Q: The target is cytochrome c from Pseudomonadota: MAKNDQMTINSRAKLQADRPKIVAQGKDIYLRDCASCHGASLAGQEDWKIRNPEGLLPAPPHDDSGHTWHHPDQMLFDMTKYGVQKFAGADYESTMPAYGDTLSDAEIIAVLSYIKSRWPDNIKKRHDGLNKQYERVSP

The starting design is a 74-residue minibinder: MTEEEAKEILKKAFELTEEEYDELMSIPEFKSLSPYHRVMLFFTLIALEIETPEEFFKMLKENPEILSKDYLPF

A model of the two together, with the target as the first chain:
């Protein structure tokens, strides 16, 4: 999508980790599409920071032990929809699919909202602060 | 994201001077990252409560693995 080439891509993706119906939808999607790699407990795979012999990274945690909560809502949305490779470089090797052709924007927000709902309250609060900083500096 | 857009985001978010930004871009591993990756990296540093330019430079020098493309996975 053309919007990935410009900082002006402000789709205003907002995770809604406090909305029970959205979180429940997200949980169903997570178990269907994500848990086989990231684990039903969000704990990821063993040694997730080390590339395997095929040169691929194992699936990282989505709980507070991983890096997921370090990224603003919009960046989480963009990487899920368009794929990590689009943002890390075309030669970056990853088995994580881009979900833009299989999940709607609302479904992507739902699954990310479920993930965030599983974080401890202090981590959610820090992530909310990160989002406010990102909104201030992005148009 | 263009190079200029990423520069402006980093300068606004982290209150970097032009000189501090140029110092970052003098680090080959940082310069080799995509503009988007540079912004993501700095928001990761903020999430880890590294909020001053001095803390940024210290963290980057002491933990070179954060400049790896592999550091992005979420």

How does it sit on the target?

A: Every structure and binding effect discussed here is a computational prediction, not a measurement. The binder's fourth helix lies across the target, from Phe87 and Met75 past His70 to Leu130. Its first helix touches target Val137, and its C-terminal loop reaches target Arg51, Met79 and Tyr92. Each mutant is compared with the reference, the best design so far.

Q: After p.His37Ile, p.Ala47Gln and p.Leu48Ser, does the binder attach better?

A: No, it is predicted to attach less well. In the fourth helix, Ile37 gains packing against target Phe87 and Ala88. Gln47 adds a hydrogen bond to target Arg126 but leaves target Leu130, and Ser48 lets go of target His70. Binder Glu49 also loses its salt bridge. No one substitution can be blamed.

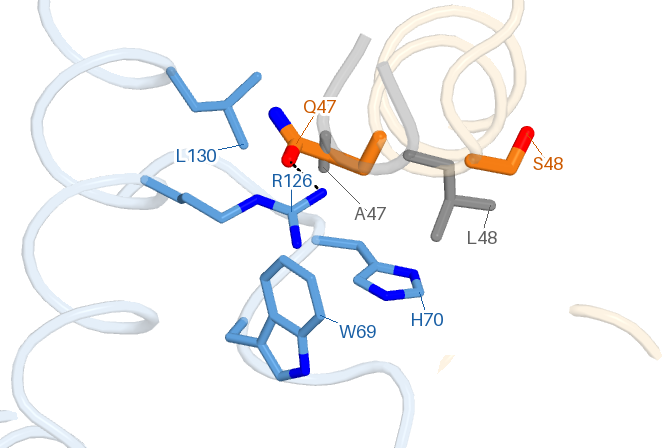
Substitutions p.Ala47Gln and p.Leu48Ser near target His70 and Arg126, with old side chains gray, new ones orange and target residues blue. The close-ups each come from a single predicted structure, whose polar contacts are dashed; only those that persist from model to model count as bonds in the text.

Q: Is p.Phe43Met harmful or helpful?

A: Neither, by the prediction, so the starting design remains the reference. In the fourth helix, methionine keeps the ring's contacts with target Pro72, Leu130 and Tyr134, though not Gln133 and Val137. A flexible hydrophobic chain seems an adequate stand-in.

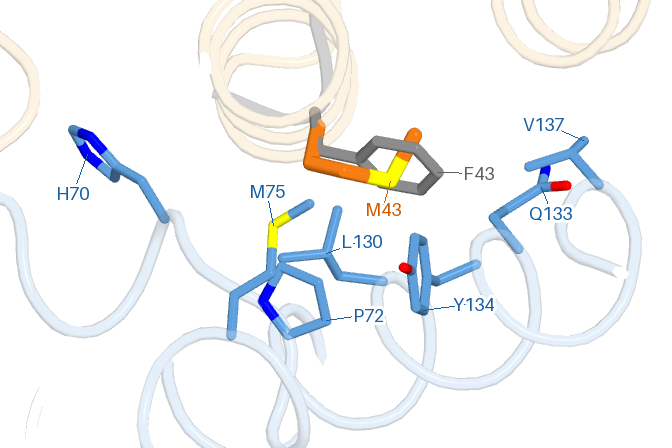
Substitution p.Phe43Met among target Pro72, Leu130 and Tyr134.

Q: Would the p.Ala13Glu mutant lose grip?

A: Yes, its predicted grip loosens. This first-helix position still touches target Val137 and gains a salt bridge to target Arg136. The contacts leave the loss unexplained, though a salt bridge does not always repay the cost of taking charges out of water.

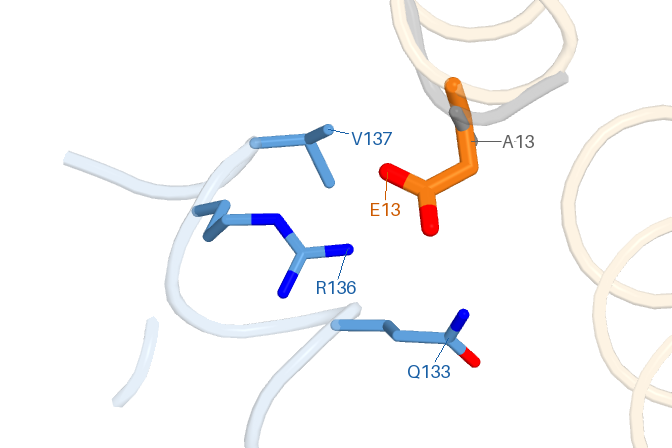
Substitution p.Ala13Glu beside target Arg136 and Val137.

Q: Does p.Ile46Tyr make the binder attach better?

A: No, modelled attachment is about as before, and isoleucine stays. Either side chain reaches from the fourth helix to target Leu130 and Gln133, so the larger ring finds no new partner.

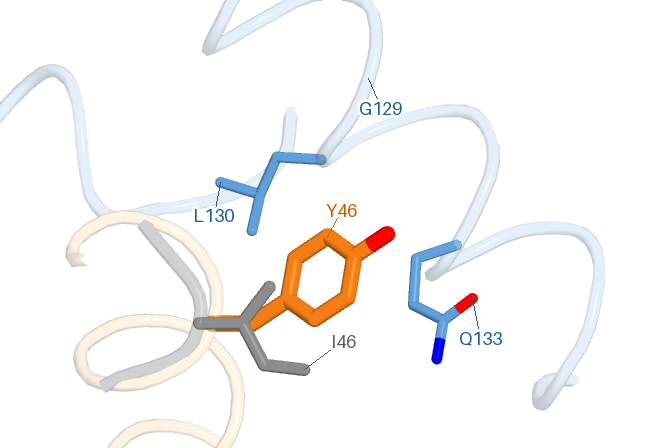
Substitution p.Ile46Tyr beside target Leu130 and Gln133.

Q: Are p.Ile9Leu, p.Ala47Met and p.Glu49Ala together harmful or helpful?

A: Harmful, the prediction suggests. Binder Leu9 adds contact with target Ser138, and binder Met47 with target Arg126. In the loop after the fourth helix, however, Ala49 gives up glutamate's salt bridge to that arginine. Their individual effects cannot be separated here.

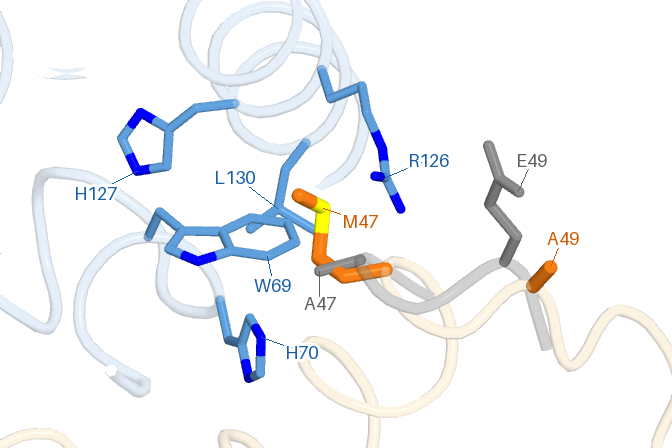
Substitutions p.Ala47Met and p.Glu49Ala near target Trp69, His70 and Arg126.

Q: Would p.Lys12Pro loosen the grip?

A: Yes, it is expected to. Proline touches target Val137 just as lysine does, while binder Phe74 loses target Leu76. Proline cannot donate a backbone hydrogen bond, so it may unsettle the first helix.

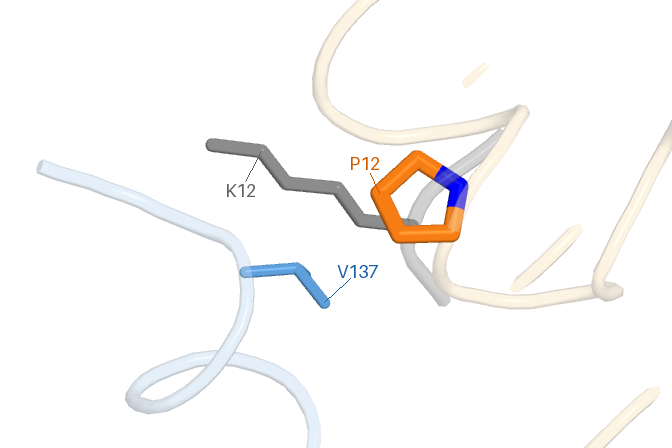
Substitution p.Lys12Pro next to target Val137.

Q: With p.Tyr36Asp, p.His37Tyr and p.Glu49Arg, does the binder attach better?

A: Yes, it is predicted to attach better, and this mutant becomes the reference. In the fourth helix, Asp36 trades tyrosine's contact with target Met75 for a salt bridge to target Lys86. Tyr37 rests against target Phe87, which histidine only grazes. Binder Arg49 replaces a salt bridge with a positive charge close to target Arg126. The new charge pair and aromatic packing are plausible sources of the gain, but this mutant cannot assign credit.

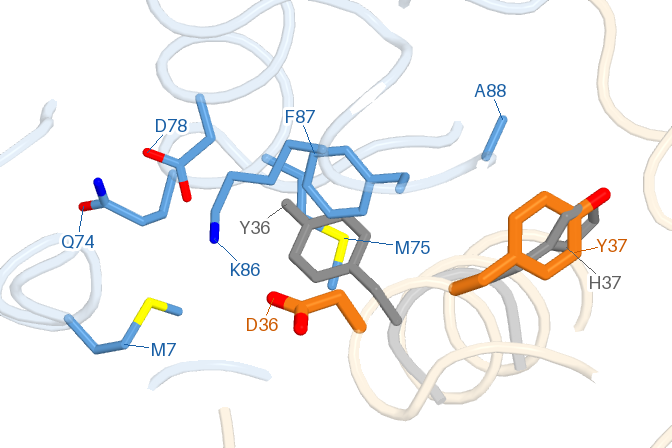
Substitutions p.Tyr36Asp and p.His37Tyr near target Met75, Lys86 and Phe87.

Q: Is p.Ala47Leu harmful or helpful?

A: Apparently harmful to predicted binding. Binder Ala47 sits against target His70 and Leu130, with its backbone hydrogen-bonded to target Arg126. Leucine keeps all that and adds target Trp69, but binder Leu48 loses target His70. The extra bulk may disturb its neighbor's fit.

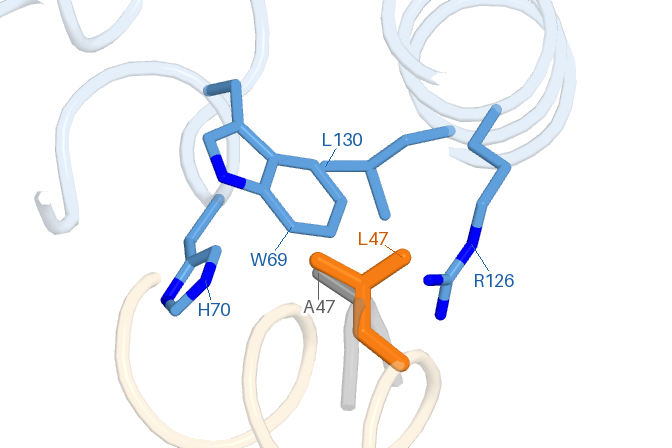
Substitution p.Ala47Leu among target Trp69, His70 and Leu130.

Q: Would the binder lose grip with p.Ala47Glu?

A: Yes, the modelled grip loosens. Glutamate reaches target Trp69 and forms a salt bridge with target Arg126, but the backbone hydrogen bond disappears. That loss, or partly burying a charge, may outweigh the bridge.

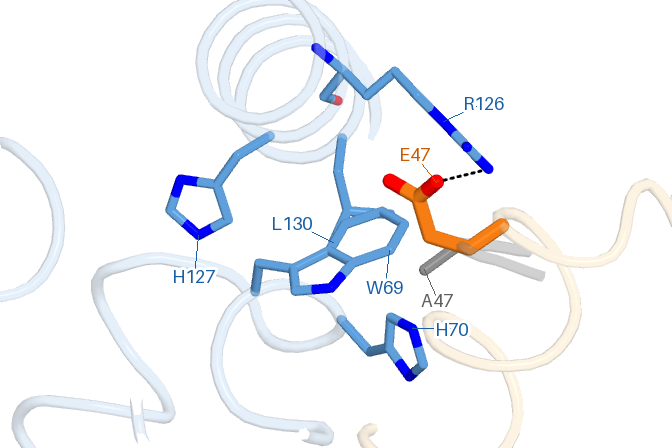
Substitution p.Ala47Glu near target Trp69 and Arg126.

Q: Does it attach better with p.Ala47Gln alone?

A: No, predicted attachment is about the same, so alanine stays. Glutamine preserves the backbone bond to target Arg126, touches target Trp69 and hydrogen-bonds to that tryptophan's backbone. These bonds may offset the cost of a larger side chain, as binder Ile46 and Phe74 lose some packing.

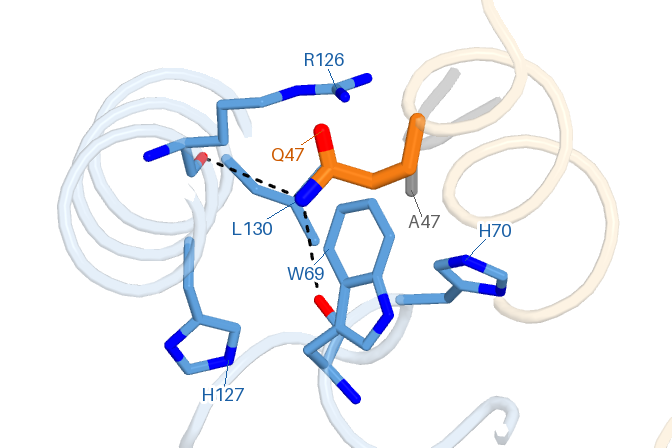
Substitution p.Ala47Gln near target Trp69, His70 and Arg126.

Q: Does p.Leu60Ile harm or help?

A: It helps predicted binding and joins the reference. Neither side chain, in the fifth helix, makes lasting contact with the target. Elsewhere, binder Pro73 gains a backbone hydrogen bond to target His71, while it and binder Phe74 shed some packing. The effect is presumably indirect, perhaps through how the C-terminal loop is held.

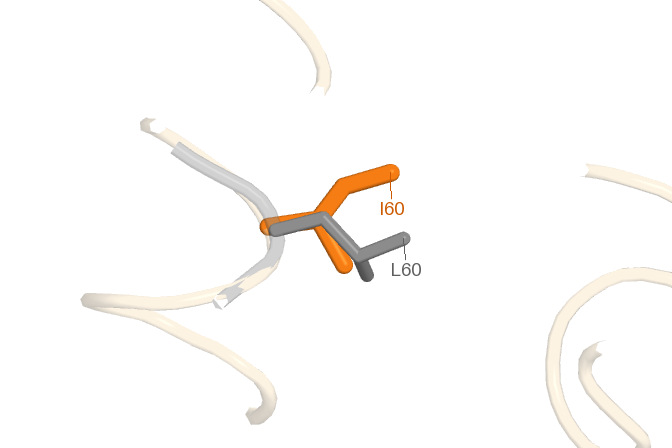
Substitution p.Leu60Ile, with no target residue near enough to draw.

Q: Would a p.Tyr37His mutant lose grip?

A: Yes, its computed grip loosens. Histidine only brushes target Phe87, where tyrosine packs against it, and binder Pro73 loses its bond to target His71. This reversal isolates position 37, supporting a contribution from tyrosine to the earlier triple mutant's gain.

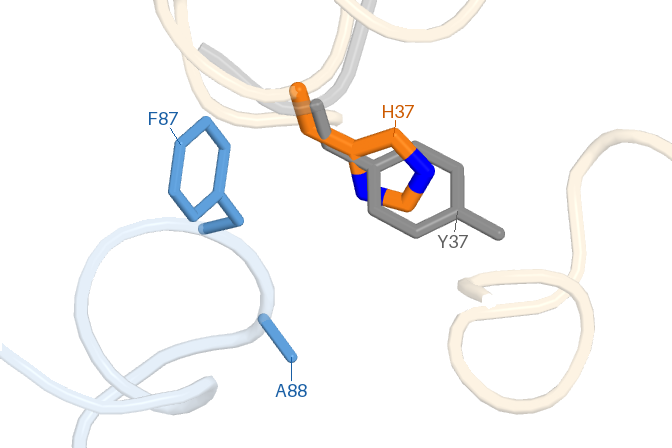
Substitution p.Tyr37His beside target Phe87 and Ala88.

Q: After p.Leu48Gln, is attachment better?

A: No, it is modelled about as before, and leucine stays. Both residues lean on target His70 from the end of the fourth helix, so this contact seems not to require a purely hydrophobic side chain.

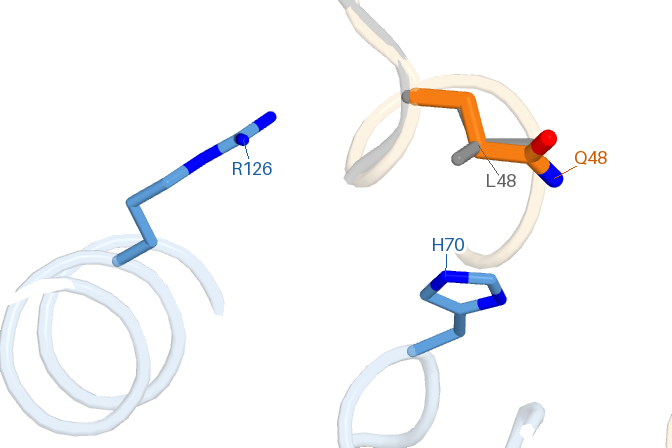
Substitution p.Leu48Gln near target His70 and Arg126.

Q: Is p.Phe42Ala harmful or helpful?

A: Helpful, according to the prediction, and it is carried into the reference. Although it lies in the fourth helix, neither residue holds a contact with the target. Binder Asp70 gains packing against target Arg51. Removing the ring may let the binder settle differently, but the contacts do not establish why it helps.

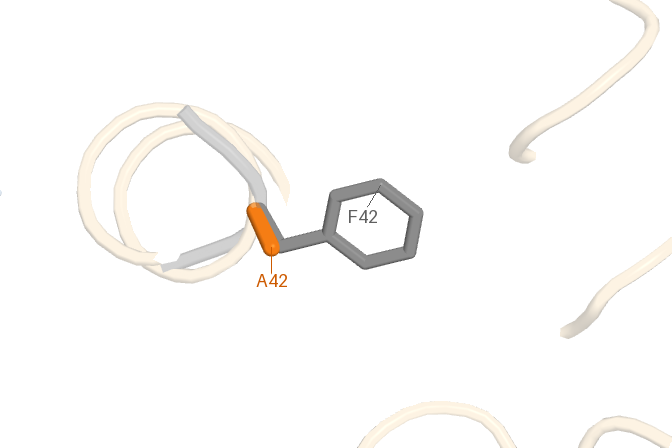
Substitution p.Phe42Ala, with no target residue within drawing range.

Q: Would p.Phe43Glu cost the binder its grip?

A: Yes, the predicted grip is far weaker. Phenylalanine covers target Pro72, Leu130, Gln133, Tyr134 and Val137, whereas the glutamate mutant cannot be placed reliably on the target at all. This largely hydrophobic patch probably tolerates a charge poorly.

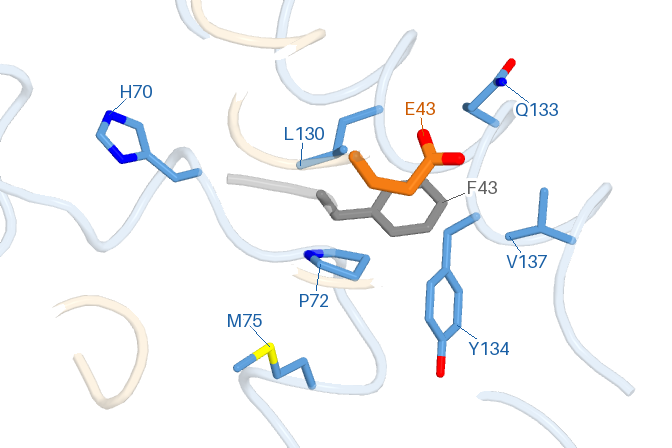
Substitution p.Phe43Glu with target Pro72, Leu130 and Tyr134.

Q: Does the binder attach better after p.Phe43Asn, p.Thr44Val and p.Asp70Ala?

A: No, it is predicted to attach far less well. Binder Asn43 retains only target Pro72 and Tyr134. Binder Val44 touches target His70 as threonine does, and Ala70 in the binder's loop loses the salt bridge to target Arg51. Both the reduced hydrophobic cover and the missing bridge could matter, but neither is isolated.

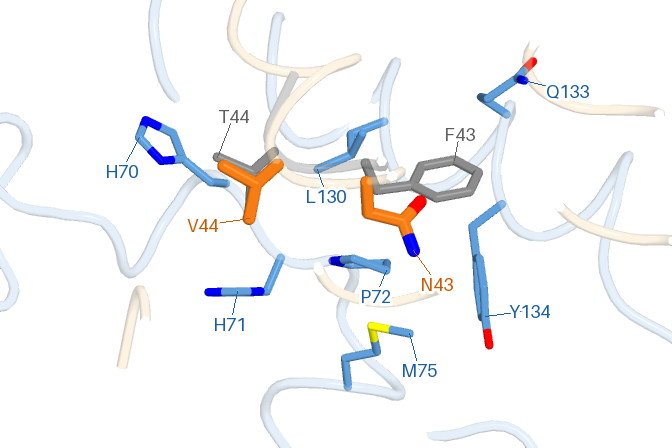
Substitutions p.Phe43Asn and p.Thr44Val near target His70, Pro72 and Tyr134.

Q: Are p.Asp36Tyr, p.Tyr37His and p.Ile60Leu harmful or helpful?

A: Very harmful, in the prediction. Binder Tyr36 gains packing on target Met7, Met75 and Asp78, plus a hydrogen bond to the last, but forfeits the bridge to target Lys86. Binder His37 scarcely reaches target Phe87, and Leu60 stays off the interface. The result agrees with the single substitutions at 37 and 60, leaving the share of position 36 uncertain.

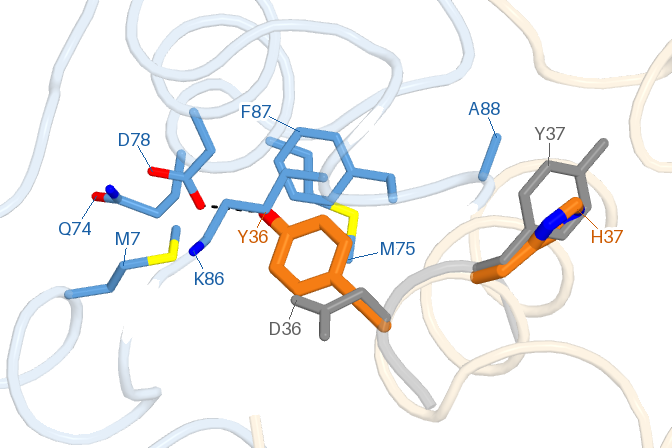
Substitutions p.Asp36Tyr and p.Tyr37His near target Asp78, Lys86 and Phe87.

Q: Would the p.Arg49Leu mutant lose grip?

A: No, its expected grip stays about the same, and arginine is kept. Leucine removes the like charge near target Arg126 but hardly touches that residue. Any repulsion from this loop position seems to cost little.

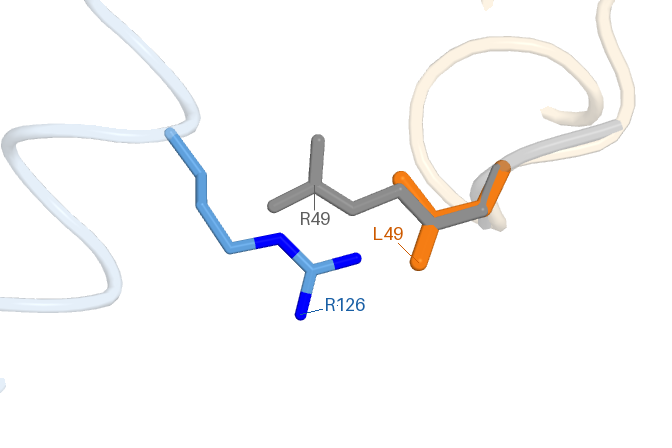
Substitution p.Arg49Leu beside target Arg126.

Q: Does p.Arg49Glu improve attachment?

A: No, computed attachment is about as before, so the reference stands. Glutamate restores the salt bridge to target Arg126, yet positive, neutral and negative side chains fare alike here, perhaps because water screens the charges.

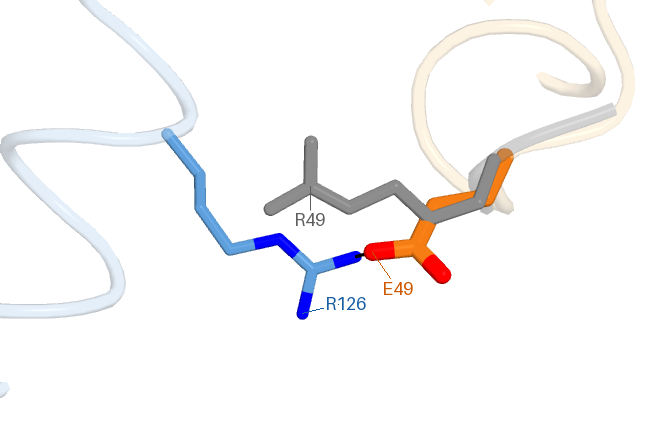
Substitution p.Arg49Glu beside target Arg126.

Q: Which design comes out best overall?

A: The one carrying p.Tyr36Asp, p.His37Tyr, p.Phe42Ala, p.Glu49Arg and p.Leu60Ile. It is predicted to bind far better than the start, with a confidently modelled interface.

Its sequence is: MTEEEAKEILKKAFELTEEEYDELMSIPEFKSLSPDYRVMLAFTLIALRIETPEEFFKMIKENPEILSKDYLPF

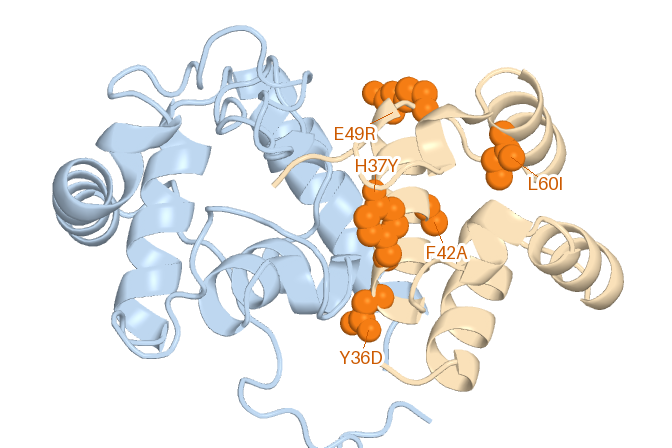
The whole final complex, with the target pale blue, the binder pale orange and side chains that differ from the start as orange spheres.

Q: What does this target want from a binder?

A: The predictions favor an interface built on the binder's fourth helix. Position 43 wants a large hydrophobic side chain, phenylalanine or methionine, against target Pro72, Leu130 and Tyr134. Tyrosine at 37 suits target Phe87, and aspartate at 36 pairs with target Lys86, though its separate value is untested. Binder Met40 and Phe74 cover target Met79 and Phe87, binder Asp70 pairs with target Arg51, and the first helix rests on target Val137. Away from direct contact, binder Ala42 and Ile60 are favored.

Binder position 47 does best with alanine or glutamine, while 46, 48 and 49 tolerate the single substitutions tried. The predictions argue against glutamate at 13, 43 or 47, leucine at 47, proline at 12 and histidine at 37. They also caution against valuing a salt bridge for its own sake, since adding one at 13, 47 or 49 brings no predicted gain.